A phenylalanine on an early strand of MfpA, a pentapeptide repeat protein from Chryseobacterium, marks the site examined here, where nonpolar side chains lie among acidic ones. The binder is a helical miniprotein of 67 residues. Every structure and every shift in binding described below comes from computation, not experiment.

Target sequence: MKRTIFEDCILSEVDFSDAILAESSFLNCDLNGSIFNNTNLEKADFRTSFNYSIDPTVNRIKKAKFSIEGSKGLLDKFDIEIY

Starting binder: SILSRSDFESDEDFFEYILSNVPPSIVEEVYERAIEVMKRIGLKRSFENFYRFFISFYEEAEKKAQQ

Structure prediction before any mutation:
Amino acid sequence: MKRTIFEDCILSEVDFSDAILAESSFLNCDLNGSIFNNTNLEKADFRTSFNYSIDPTVNRIKKAKFSIEGSKGLLDKFDIEIY
Amino acid sequence: SILSRSDFESDEDFFEYILSNVPPSIVEEVYERAIEVMKRIGLKRSFENFYRFFISFYEEAEKKAQQ
């Protein structure tokens, strides 16, 4: 399967539900408002992306890469505040 | 002068502006790339997804053309 690389993309409010994005890279991408539901994100690279909200319980994120700062986007389903 | 996405209220309006003001060969190239990627990743077929991908790839192409 060909890995997809997004570089410097504004991918706001995209519905990625059911998409196949294993091993894809989102380099410096704005993912504000984008939906990930039942999405294959295994080994996907989000380390330089921002504004994403990805529920770990409904997506395949095994070995996906996140920055420490951006990893709070994995907790949005819990409606918590992080400082 | 070429307008940017920020001069429009929606992705759809900007897409239509691009169709009217950008050479057709460039539009076709970006269109084909957007469709190919959307099909490869199994992206839901919606006009909103298409506009966002088209615009993103168009803007990438424009940025590289300035270099």

The best design so far serves as the template for each candidate. The first swap, F53S, replaces a ring on binder helix 3 that rests against target Phe6, Leu11, Val14 and Phe16. Due to this swap, the predicted interaction is severely undermined. No reliable binding arrangement emerges, probably because a small polar serine cannot cover this hydrophobic patch.

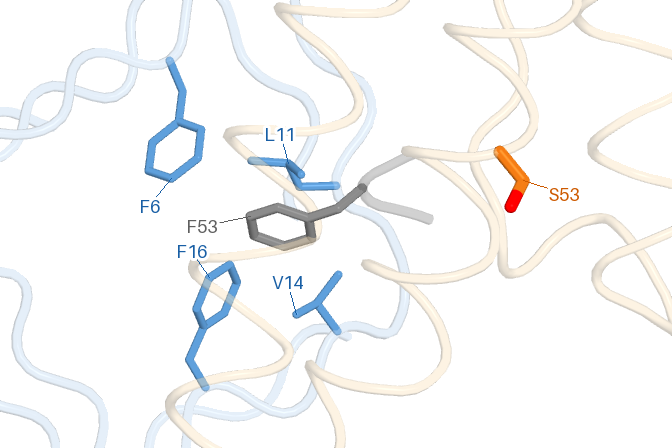
F53S, laid onto the earlier design's pose, with the old side chain gray, the new one orange, and target Phe6, Leu11, Val14 and Phe16 blue. Here and below, any dashes link polar atoms that lie close in one sampled model; the discussion ignores those that don't recur across predictions.

One turn along helix 3, S56A removes a hydroxyl from binder Ser56, which hydrogen-bonds to the backbone of target Ile10. Put simply, the swap is predicted to make the binder stick more tightly, and it enters the template. Alanine only grazes target Cys9, Ile10 and Leu11, suggesting that a small nonpolar group suits this spot better than a hydrogen bond does.

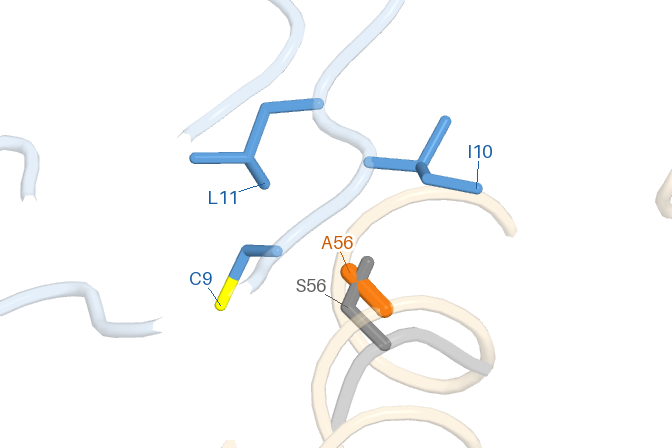
S56A beside target Cys9, Ile10 and Leu11.

A56I enlarges that alanine where it skims target Cys9, Ile10 and Leu11. This swap within the binding region strongly disfavors predicted binding. The binder can no longer be placed with confidence, perhaps because a branched side chain holds the helix away from the target.

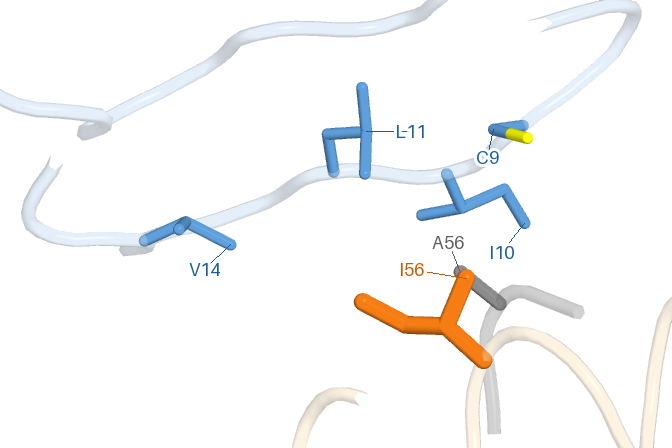
A56I with target Cys9, Ile10, Leu11 and Val14.

E59D shortens a helix 3 glutamate that lightly brushes target Ile10. In this model, it appears to leave the binder far worse at binding. Aspartate still brushes Ile10, and binder Arg52 gains a salt bridge to target Glu13, but binder Leu43 and Lys44 release target Val14 and Asp15, respectively. The local contacts do not explain so large a loss.

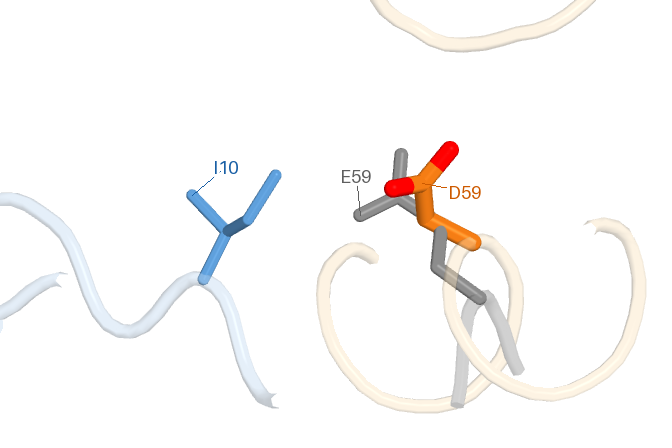
E59D next to target Ile10.

The K44F candidate alters the binder loop between helices 2 and 3, where Lys44 forms a salt bridge with target Asp15. It is predicted to be much weaker than the template. Phenylalanine finds no lasting partner, and binder Arg52 trades its hydrogen bond from the backbone of target Ile10 to that of Ser12. Losing the charge pair is a likely cause.

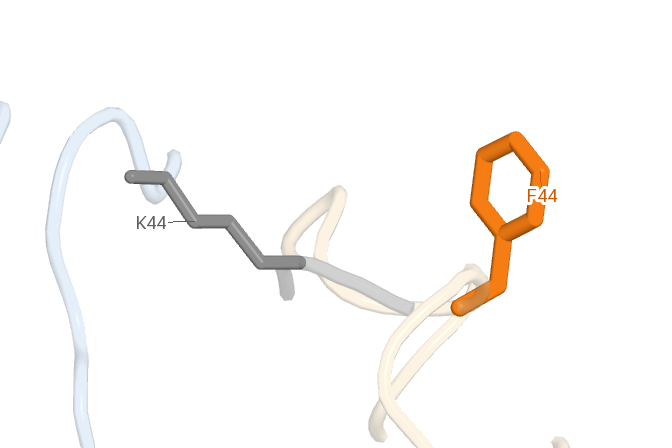
K44F, with the old binder laid onto the new pose and no target residue near enough to draw.

R40E reverses the charge of a helix 2 arginine that lies against target Lys2 and hydrogen-bonds to Thr4. Due to this swap, the modelled interaction is undermined. Glutamate still meets Lys2, but the Thr4 bond disappears, as does the bridge from binder Lys44 to target Asp15. Arginine's reach and hydrogen-bond donors may be what this position needs.

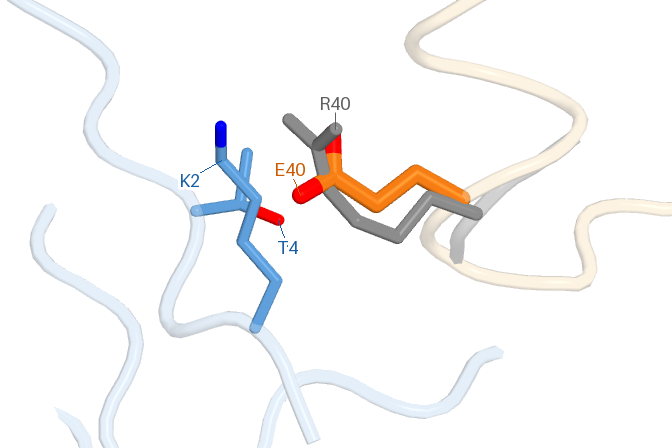
R40E with target Lys2 and Thr4.

Near the end of helix 3, K63R replaces a lysine in faint contact with target Asp8. The binder is expected to hold the target more tightly, and this candidate becomes the template. Arginine lies against Asp8 and hydrogen-bonds to the backbone of target Glu7 and Asp8. Its broad guanidinium group plausibly repays the contacts that helix 2 loses with target Lys2 and Phe16.

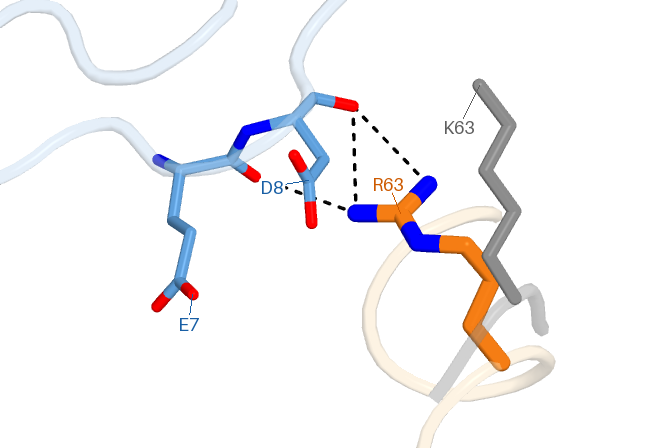
K63R beside target Glu7 and Asp8.

R45P changes a binder arginine with no persistent target contact. This swap within the loop strongly disfavors computed binding. Proline makes no contact either, and binder Ile41 even regains target Phe16, so the contacts offer no explanation. Proline may restrict the backbone beside binder Leu43 and Lys44.

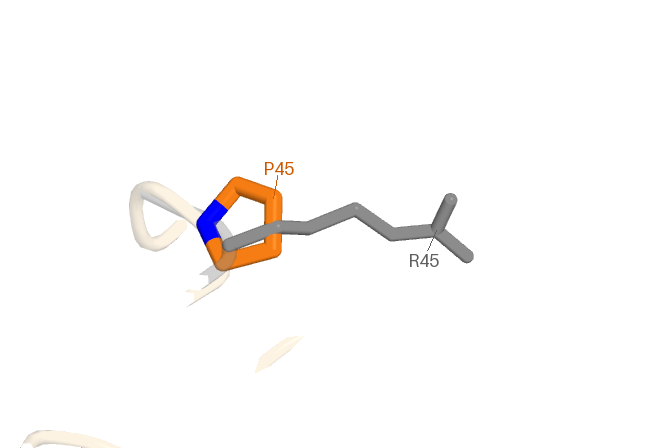
R45P, with no target residue close enough to show.

I41L+K44I+R63N alters binder Ile41, which touches target Leu21 and shares a backbone hydrogen bond with Ile20; binder Lys44, which meets target Asp15 and Ser17; and binder Arg63, bonded to target Glu7 and Asp8. In this model, the combination appears to leave the binder far worse at binding. No dependable complex forms. Lost polar contacts may be responsible, but no swap can be singled out.

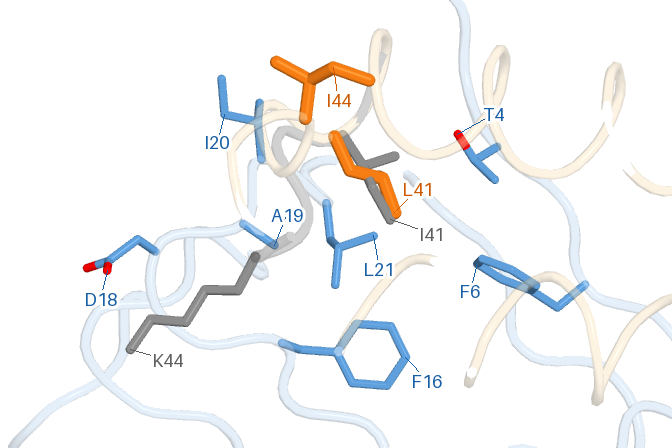
I41L+K44I near target Thr4, Phe6, Phe16, Asp18, Ala19, Ile20 and Leu21.

The F47K+E60V+K64R candidate changes helix 3 residues that have no steady hold on the target. It is predicted to be the stronger binder, and all three swaps are carried forward. Binder Val60 and Phe57 now press against target Cys9, binder Arg64 forms a salt bridge with target Glu7, and binder Lys47 remains unengaged. Added packing and charge pairing probably help, although their shares are unresolved.

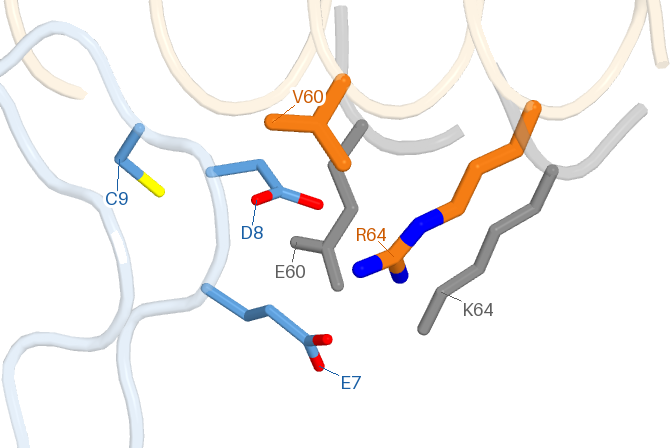
E60V+K64R with target Glu7, Asp8 and Cys9.

E36N neutralizes a helix 2 glutamate that lacks a regular target partner. Due to this swap, the predicted interaction is weakened. Asparagine also finds no partner, while binder Leu43 exchanges target Val14 for Ala19 and binder Lys44 loses target Asp15. The effect seems indirect, possibly reflecting asparagine's poorer fit in a helix.

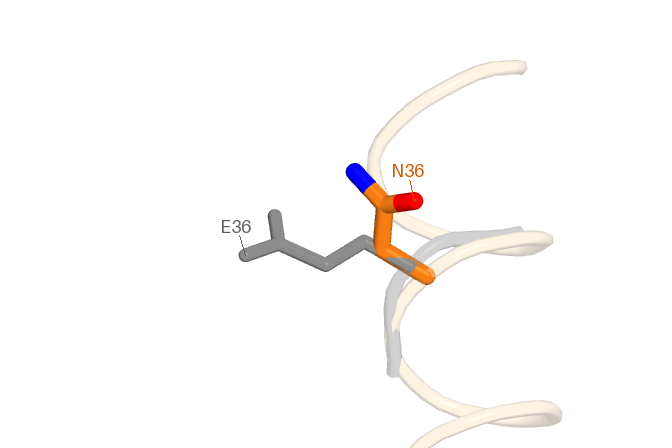
E36N, with no target residue within drawing distance.

R40A+G42K+F53L replaces binder Arg40, bonded to target Thr4; the binder's loop residue Gly42, just reaching target Asp18 and Ala19; and binder Phe53 on the hydrophobic patch. Put simply, the binder is predicted to stick about as before, and the template stays. Ala40 merely grazes target Thr4, Leu53 retains only target Val14, and Lys42 settles against target Ile20. Gains and losses may cancel.

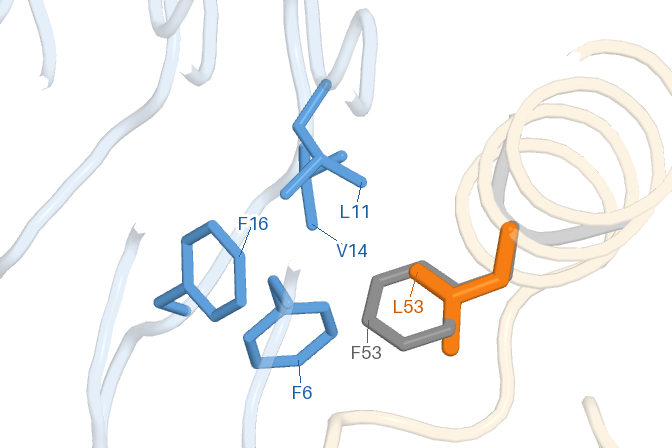
F53L among target Phe6, Leu11, Val14 and Phe16.

R40A alone removes the same arginine from its hydrogen bond with target Thr4. This swap within the binding region disfavors modelled binding. Alanine scarcely reaches Thr4, and binder Lys44 parts from target Asp15. As with glutamate, the missing hydrogen bond is a plausible cost, which G42K, F53L or both apparently offset in the preceding candidate.

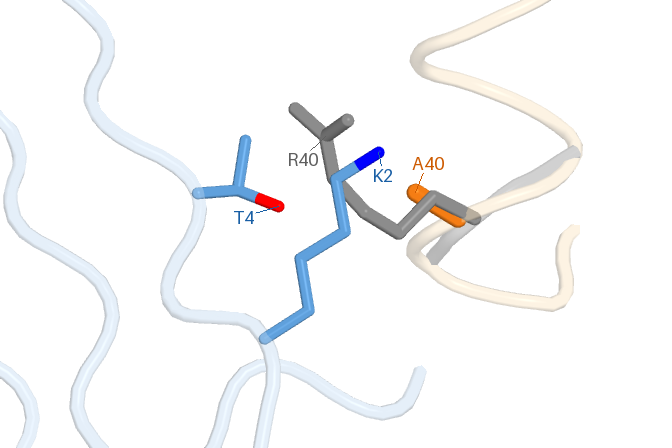
R40A with target Lys2 and Thr4.

D13E+L19V+R40A joins that swap, at the partner of target Thr4, to changes at helix 1 positions without stable target contacts. In this model, the set appears to leave the binder worse at binding. Binder Glu13 and Val19 stay unengaged, and both the Thr4 bond and the bridge to target Asp15 vanish. The result resembles R40A alone, with no sign of compensation.

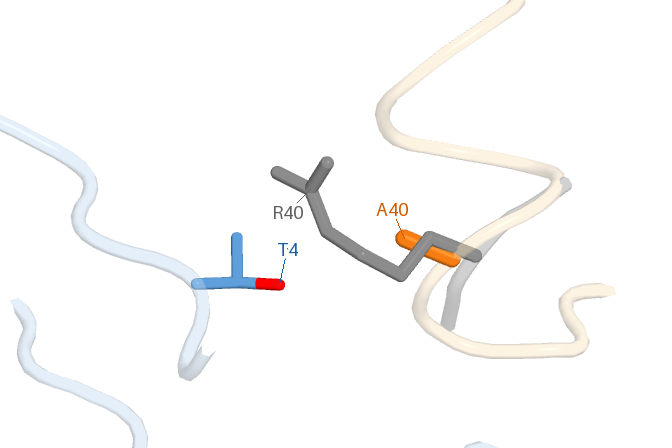
The R40A swap of this candidate beside target Thr4.

The A56E candidate places a charge where the helix 3 alanine lightly meets target Cys9, Ile10 and Leu11. Compared with the template, it is predicted to be by far the weaker binder. It has no trustworthy placement on the target. Taken with isoleucine, this suggests a space too tight for larger side chains, and burying a charge may add to the penalty.

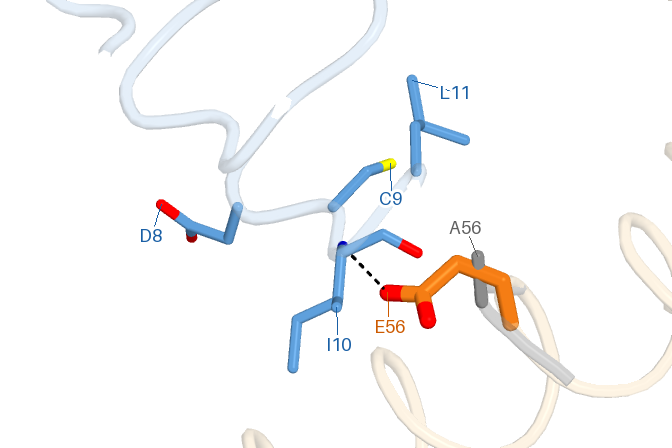
A56E with target Asp8, Cys9, Ile10 and Leu11.

N49Y+R52T+E59V also falls on helix 3. Binder Asn49 hydrogen-bonds to the backbone of target Asp15; binder Arg52 bonds to that of target Ile10 while lying along Leu11, Ser12 and Val14; and binder Glu59 brushes Ile10. Due to these swaps, the computed interaction is severely undermined. No convincing complex remains, conceivably because the bonds to the target backbone are lost, though the individual effects cannot be separated.

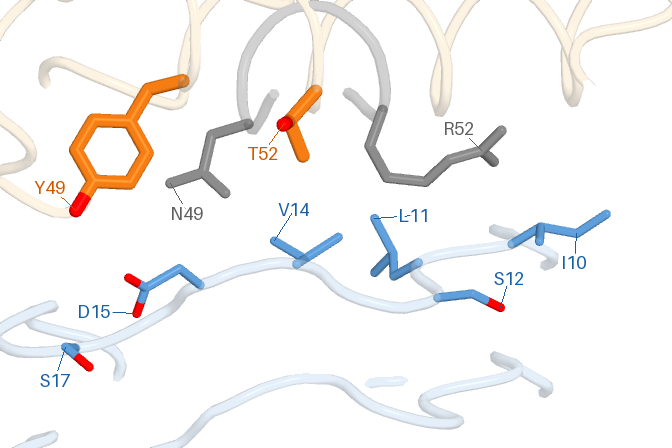
N49Y+R52T near target Ile10, Leu11, Ser12, Val14, Asp15 and Ser17.

The best design overall carries F47K+S56A+E60V+K63R+K64R. It is predicted to bind far better than the starting binder, through a confidently modelled interface.

Final binder: SILSRSDFESDEDFFEYILSNVPPSIVEEVYERAIEVMKRIGLKRSKENFYRFFIAFYEVAERRAQQ

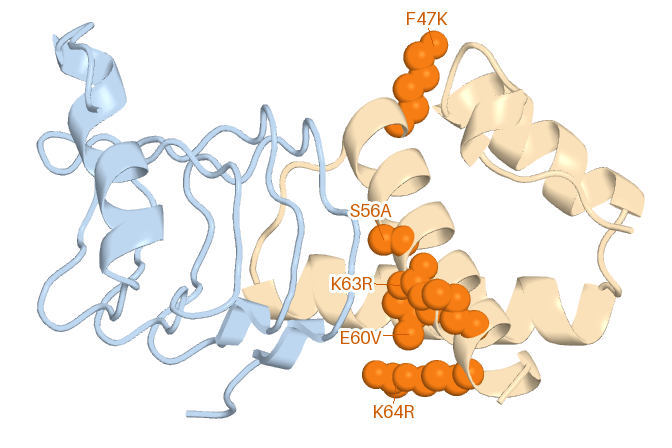
The whole final complex, with the target pale blue, the binder pale orange and side chains that differ from the start as orange spheres.

The predictions favor a hydrophobic core in which binder Val37, Ile41, Leu43, Phe53 and Phe57 cover target Phe6, Leu11, Val14, Phe16 and Leu21. Binder position 53 calls for a large nonpolar residue, with leucine tolerated in the one combination that contains it, while position 56 does best with alanine.

Around this core, they favor binder Arg40 at target Thr4, binder Lys44 at target Asp15, and hydrogen bonds from binder Asn49, Arg52 and Arg63 to the target's loop backbone. Binder Val60 against target Cys9 and binder Arg64 against target Glu7 extend the interface, though they are supported only as a group with Lys47.

On the binder, the predictions argue against bulk or charge at 56, serine at 53, and removing the positive side chain at 40 or 44 without compensation. They also disfavor Asn36, Pro45 and Asp59, so a position that makes little contact with this target is not necessarily free to change.